User: The target is a metalloregulator ArsR/SmtB family transcription factor from Shewanella.

Target sequence: MKPTTAQAQQQRLNNRVAVLKALAHPTRLWLVEQLEQQERCVCELTDGVDADISTVSKHLSLLRQAGIVTSRREGKQIYYRLETPCLLGMLTCIETALETKTPGCCGN

Starting minibinder: MTKEELIRIGRLAYILYALADVLLYIRDDIDKGLSSGDIKEATRKALEKADKGYKAYVKAVLAS

Here is the predicted structure of the unmutated complex.
């Protein structure tokens, strides 16, 4: 059974909102950026933030539920990698647009 | 993370927050026929709310 056109549009919007909400947190954005070049384990990711491992794990779970990252288990370690690398291009575009108006930091 | 990096990534987070608010508004009223004026006003409100949150975040980062 096909959903109606309005139901299909609402589902697309729901999916987009879920991705945006998952990214709309400084720690979660930072975690996504750390996964750009390679997968990383939870311990490596925790070393880069001012938060404990259980907090970082909850952030990663939210990103996984939104389809932004995936995980695999290897022994006692859980590794995360970025499923949707095109999101980094979007973030870069937004960042570039914001910096052209009033650069807050100087290029030293 | 440096304070400059925290401020940069915080700005992105709050812009994404505003975009999510606008999409929720569109989702809730899509079958009612939204005008461009309705979308512009929703966008203004979302950006105002996000700006307040961002300013509080920056204040906390700079005080740490």
């Amino acid at each position: 059974m096909k959903p109606t056109t309005a139901q299909a549009q609402q589902q697309r919007l729901n999916n987009r909102v879920a991705v945006l909400k998952a990214l709309a947190h400084p720690t979660r954005l930072w975690l996504v950026e750390q996964l750009e070049q390679q997968e990383r384990c939870v311990c490596e990711l925790t070393d880069g933030v001012d938060a404990d491992i259980s907090t970082v794990s909850k952030h990663l779970s939210l990103l996984r539920q939104a389809g932004i990252v995936t995980s695999r288990r290897e022994g006692k370690q859980i590794y995360y990698r970025l499923e949707t690398p095109c999101l980094l291009g979007m973030l870069t575009c937004i960042e570039t647009a914001l910096e052209t108006k009033t650069p807050g930091c100087c290029g030293n | 993370m440096t304070k400059e990096e925290l401020i940069r990534i915080g700005r992105l987070a709050y812009i994404l927050y505003a975009l999510a608010d606008v999409l929720l508004y569109i989702r809730d009223d899509i079958d009612k026929g939204l005008s461009s004026g309705d979308i512009k006003e929703a966008t203004r409100k979302a950006l105002e709310k996000a700006d307040k949150g961002y300013k509080a975040y920056v204040k906390a980062v700079l005080a740490s």

All structures and outcomes here are computed by a prediction model, and none is measured.

In the first trial, what does p.Leu16Tyr do to the binder?

Advisor: The variant is predicted to bind worse. An aliphatic side chain in the binder's first helix becomes a larger aromatic one with a hydroxyl group. Neither version is placed reliably on the target, so contacts cannot explain the difference. The starting design remains the template, meaning the best design so far, on which each new replacement is made.

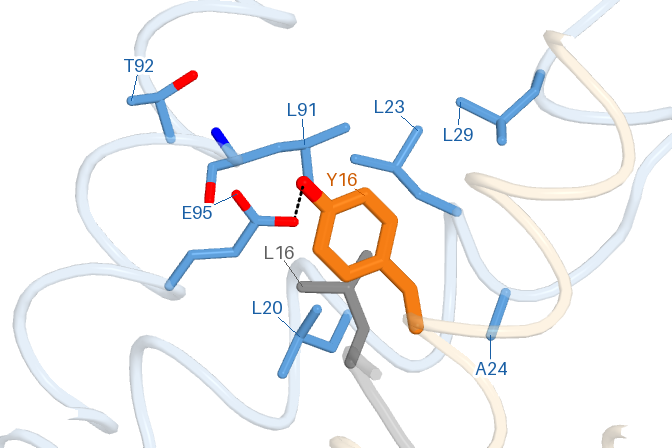
Binder p.Leu16Tyr, with the old side chain in gray, the new one in orange, and target residues including Leu20, Leu23, Ala24 and Leu29 in blue. Dashes in these pictures mark polar contacts in a single prediction; the discussion ignores those that don't recur across predictions.

User: What about p.Arg8Tyr, in the same helix?

Advisor: That is a predicted loss. It trades a flexible, positively charged side chain for a neutral ring. The binder's position is uncertain with either residue, so the loss cannot be tied to a particular interaction.

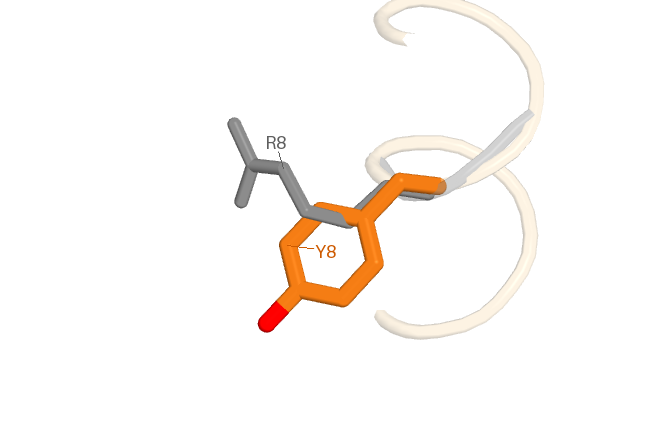
Binder p.Arg8Tyr, with the old binder laid onto the new pose and no target residue near enough to draw.

User: And the same exchange further along, p.Arg27Tyr?

Advisor: It is predicted to destabilize the complex. The first helix gives up arginine's charge and its versatile hydrogen bond donors, but without a dependable docking arrangement it is unclear whether either matters.

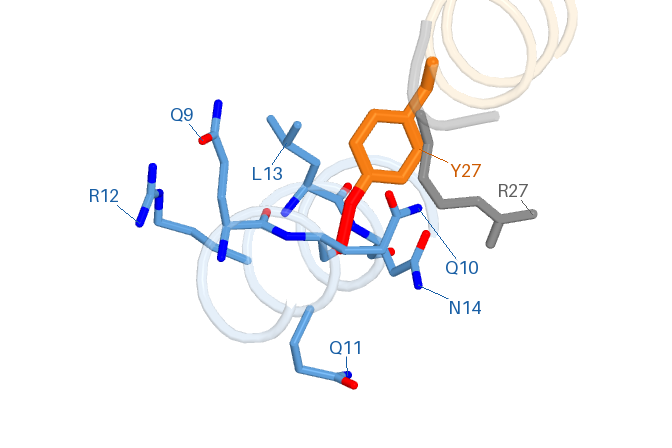
Binder p.Arg27Tyr beside the target stretch from Gln9 to Asn14.

User: How does p.Ala20Phe fare?

Advisor: This design is predicted to bind worse than the template. A methyl group on the first helix grows into a bulky hydrophobic ring. Crowding is one possible reason, though both complexes are too uncertain to show it.

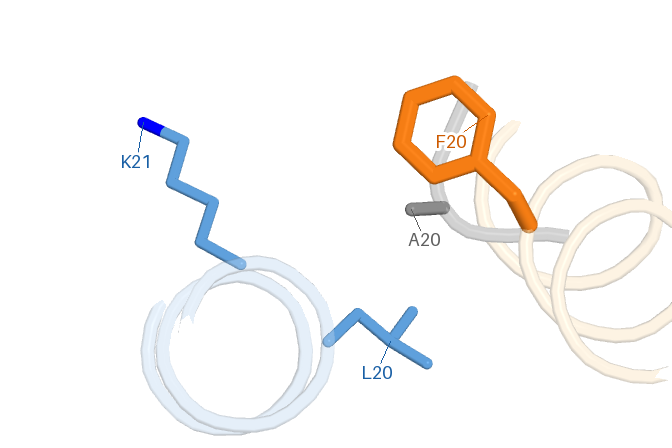
Binder p.Ala20Phe with target Leu20 and Lys21.

User: What happens with p.Ala20Lys and p.Leu23Gln together?

Advisor: The pair gives a predicted loss. Two nonpolar residues about a turn apart on the first helix become charged and polar, respectively. There are no trustworthy contacts to compare, and this trial cannot apportion the loss between the replacements.

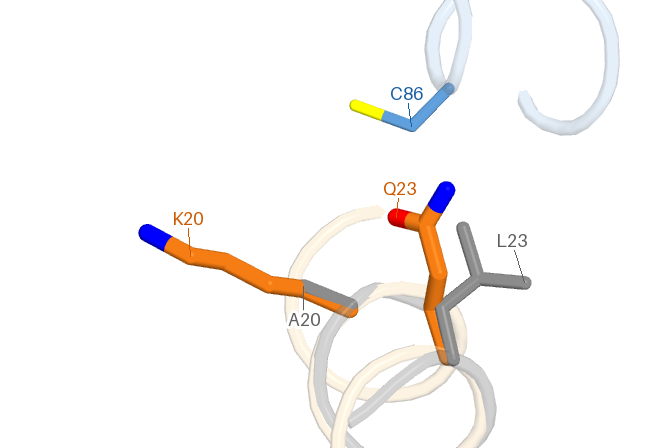
Binder p.Ala20Lys and p.Leu23Gln with target Cys86, the old binder superimposed on the new pose.

User: What does p.Ala20Gly do?

Advisor: Predicted binding is about unchanged, and the template keeps its alanine. Glycine removes the methyl group and generally makes a helix more flexible. Set beside the phenylalanine and lysine variants, this may mean that the position tolerates shrinking better than growth, although the binding mode is still unresolved.

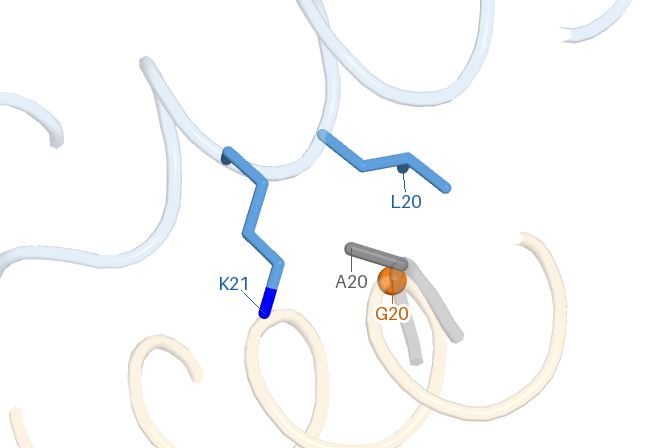
Binder p.Ala20Gly next to target Leu20 and Lys21.

User: How about combining p.Arg11Lys with p.Leu19Lys?

Advisor: Together they are predicted to destabilize the complex. Both lie in the first helix, where one preserves a positive charge and the other puts a charge in place of a hydrophobic side chain. The second is chemically more drastic, but neither is tested alone, and no reliable interface is available to separate them.

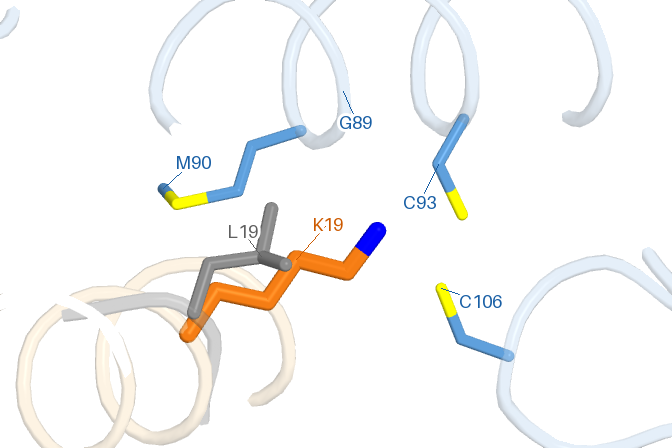
Binder p.Leu19Lys with target Gly89, Met90, Cys93 and Cys106, the old binder overlaid on the new pose.

User: What is the result of p.Arg8Gly?

Advisor: It is a predicted loss. Tyrosine and glycine both fall short of arginine here despite their very different sizes, which suggests that its charge or its preference for helices is useful. The uncertain placement offers no way to check that.

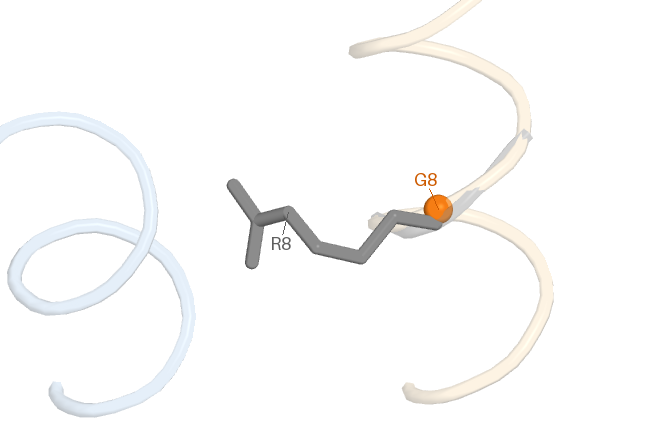
Binder p.Arg8Gly, with the old binder fitted onto the new pose and no target residue within drawing range.

User: And p.Leu16Glu?

Advisor: With glutamate there, the binder is predicted to bind worse. As tyrosine also does worse, the position may prefer an aliphatic side chain to an aromatic or charged one. That is an inference from chemistry alone, since the binder has no settled site before or after.

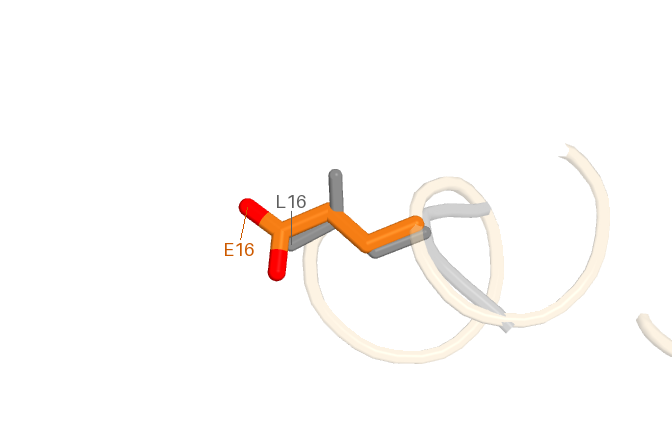
Binder p.Leu16Glu, with the old binder superimposed on the new pose and no target residue close enough to appear.

User: What comes of p.Leu23Ala?

Advisor: The replacement is predicted to destabilize the complex. Alanine suits a helix well but offers much less hydrophobic surface than leucine. That lost surface could be the reason, though the docking is too doubtful to identify a partner for it.

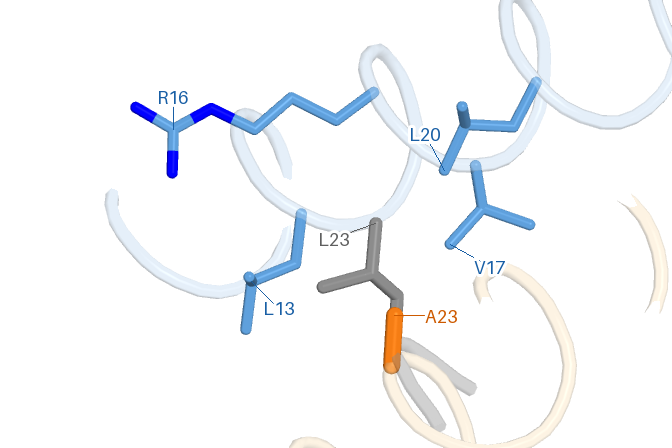
Binder p.Leu23Ala with target Leu13, Arg16, Val17 and Leu20.

User: What about p.Met1Glu, at the binder's amino terminus?

Advisor: A predicted loss follows, so the starting design is still the template. A flexible nonpolar residue in the terminal loop becomes acidic. Neither version adopts a credible position on the target, leaving the cause open.

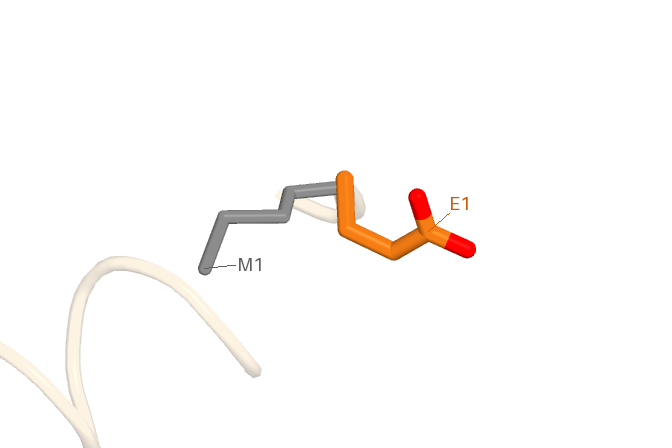
Binder p.Met1Glu, with the old binder overlaid on the new pose and no target residue near enough to show.

User: How does p.Leu24Glu compare with the template?

Advisor: It is predicted to bind far better. With leucine at this position in the first helix, the binder has no well-defined placement. With glutamate it does, and binder Glu24 rests against target Val17 while forming a salt bridge with target Lys21.

Those target residues are a helical turn apart. Glutamate plausibly suits them because its methylene groups can lie on the valine while its carboxylate meets the lysine, a pairing that leucine cannot offer and that may help fix the binder's orientation. This variant becomes the template.

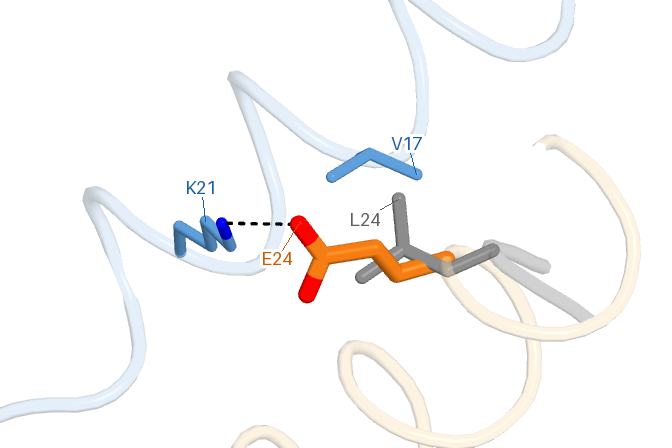
Binder p.Leu24Glu with target Val17 and Lys21.

User: On that template, what does p.Met1Trp do?

Advisor: It causes a large predicted loss. Binder Met1 lies against target Trp30. Tryptophan keeps that contact, also touches target Val49, and hydrogen bonds to the backbone of target Gly48. These additions do not explain the outcome. The rigid ring may be harder to accommodate than methionine, and a longer set of contacts is no assurance of a better prediction. Met1 stays.

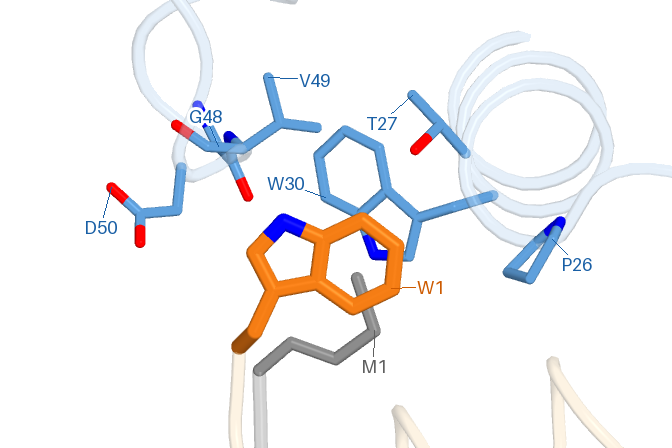
Binder p.Met1Trp among target residues including Pro26, Trp30, Gly48 and Val49.

User: What is the effect of p.Arg27Asn?

Advisor: The variant is predicted to bind worse. Binder Arg27 lies along target Leu13 and Asn14. Asparagine still touches Leu13 and makes hydrogen bonds to target Gln10 and Asn14, but the packing against Asn14 goes, as does the contact between binder Ile30 and target Gln9.

A long, flexible side chain seems to fit this target helix better than a short amide, a reading that also agrees with the tyrosine result. The template keeps Arg27.

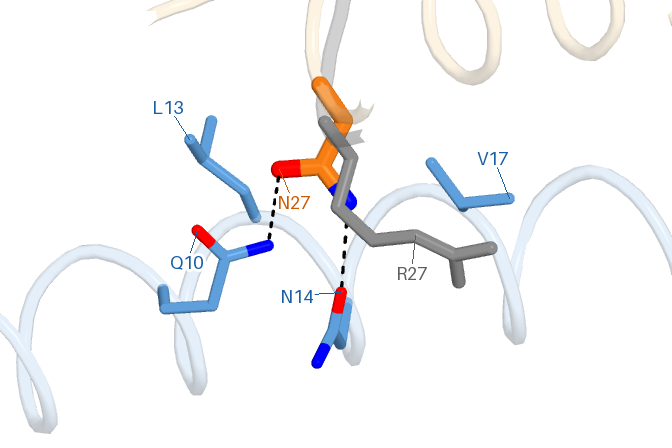
Binder p.Arg27Asn with target Gln10, Leu13, Asn14 and Val17.

User: And p.Tyr57Gln, in the binder's second helix?

Advisor: That is predicted to destabilize the complex severely. Binder Tyr57 sits against target Pro26, whereas with glutamine the binder can no longer be placed with confidence. Aromatic rings often stack favorably on proline, and glutamine lacks a comparable face. Tyrosine may therefore anchor this part of the interface, though it could also support the binder's own fold. It is retained.

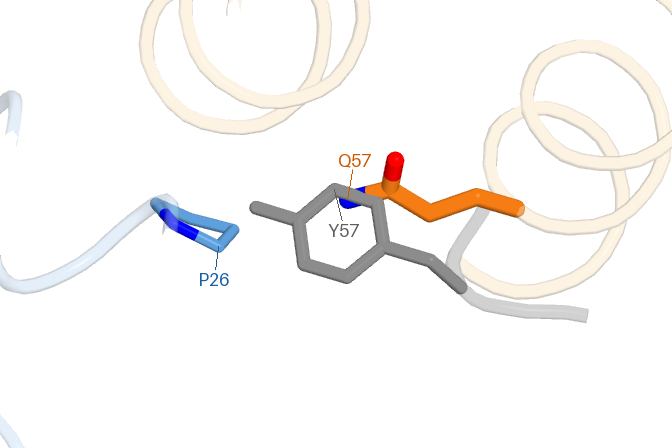
Binder p.Tyr57Gln beside target Pro26.

User: What happens with p.Ile9Leu?

Advisor: It brings a large predicted gain. In the first helix, binder Ile9 contacts target Pro26, Leu29 and Trp30. Leucine keeps Pro26 and Trp30 but leaves Leu29, and elsewhere a hydrogen bond appears between the backbones of binder Met1 and target Gly48.

The side chains are isomers, but leucine branches further from the backbone and is generally more comfortable in a helix. It may let this end of the binder settle more favorably, although the contacts alone hardly account for the size of the change. The new template carries both Leu9 and Glu24.

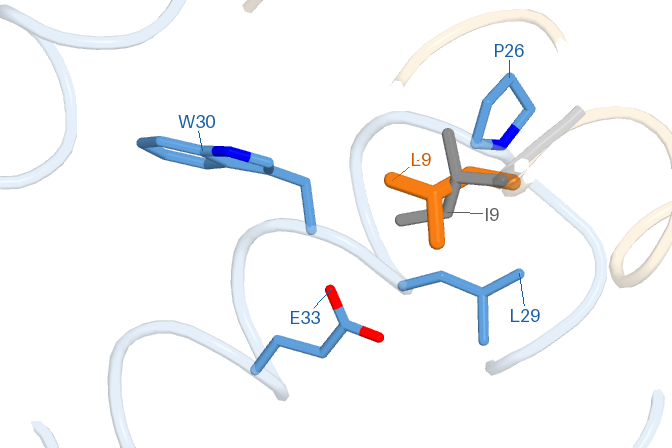
Binder p.Ile9Leu with target Pro26, Leu29, Trp30 and Glu33.

User: How does p.Leu12Asn turn out?

Advisor: It is predicted to bind worse. Binder Leu12, in the first helix, nestles against target Ile94 and Glu95. Asparagine still touches Glu95 and hydrogen bonds to it, but loses Ile94, while binder Leu23 picks up a contact with target Leu20. The new interactions probably fail to repay the lost hydrophobic packing and the cost of taking an amide out of water. Leu12 is kept.

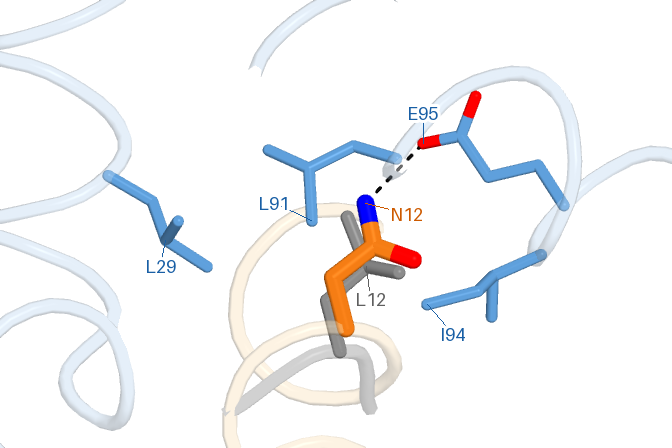
Binder p.Leu12Asn with target Leu29, Leu91, Ile94 and Glu95.

User: What about p.Tyr17Glu together with p.Asp29Asn?

Advisor: The pair is predicted to stabilize the complex, and both replacements enter the template. Both are in the first helix. Binder residue 17 only grazes target Ala24, whether it is tyrosine or glutamate, and binder residue 29 has no consistent target partner in either form.

Direct contacts thus leave the result unexplained. The pair moves a negative charge along the helix without altering the net charge, which might matter, but neither replacement can be credited alone.

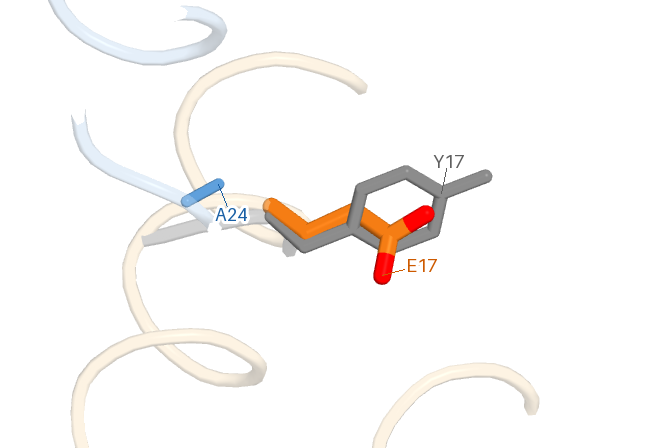
Binder p.Tyr17Glu near target Ala24.

User: Which design ranks highest overall?

Advisor: The one carrying p.Ile9Leu, p.Tyr17Glu, p.Leu24Glu and p.Asp29Asn. It is predicted to bind far better than the starting design, and its interface is modelled with confidence.

Final sequence: MTKEELIRLGRLAYILEALADVLEYIRDNIDKGLSSGDIKEATRKALEKADKGYKAYVKAVLAS

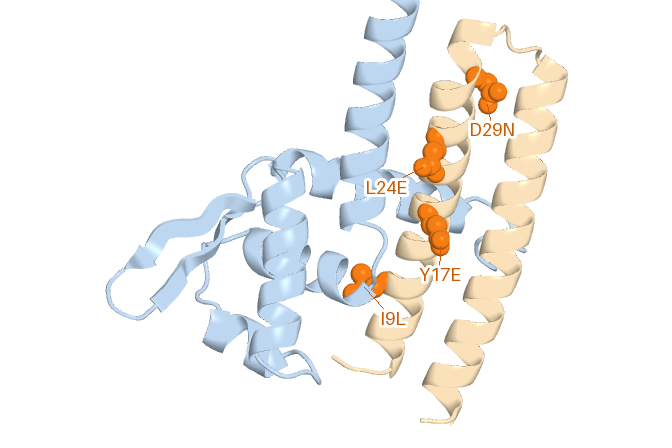
The whole final complex, with the target in pale blue, the binder in pale orange, and the side chains that differ from the start as orange spheres.

User: What does this target want from a binder?

Advisor: The predictions favor a long helix with a mostly aliphatic face. Binder Leu9 meets target Pro26 and Trp30, binder Ala13 meets the target's Ala24 and His25 loop, and binder Leu16 covers target Leu23, Ala24 and Leu29. Binder Leu12 lies on target Ile94 and Glu95, with binder Arg11 and Ile15 against target Leu98. Further along, binder Leu19 and Ala20 share target Leu20, binder Leu23 and Ile26 share target Leu13, and binder Ile30 reaches target Gln9 and Gln10. Several of these positions are never varied alone, so their importance is inferred mainly from the modelled structure.

Around that face, the favored polar residues have matching partners. The clearest case is glutamate at binder position 24, opposite target Lys21. Binder Arg8 forms salt bridges with target Glu33 and Glu95, and binder Arg27 combines packing with hydrogen bonds to target Gln10 and Asn14. The predictions also favor an aromatic ring at binder position 57 over target Pro26, leucine over isoleucine at 9, and a flexible methionine at 1 beside target Trp30 and Val49.

They disfavor bulk at binder position 20, a short amide at 12, tyrosine or glutamate at 16, trimming Leu23 to alanine, and giving up the arginines at 8 and 27. The largest predicted losses come from tryptophan at position 1 and glutamine at position 57.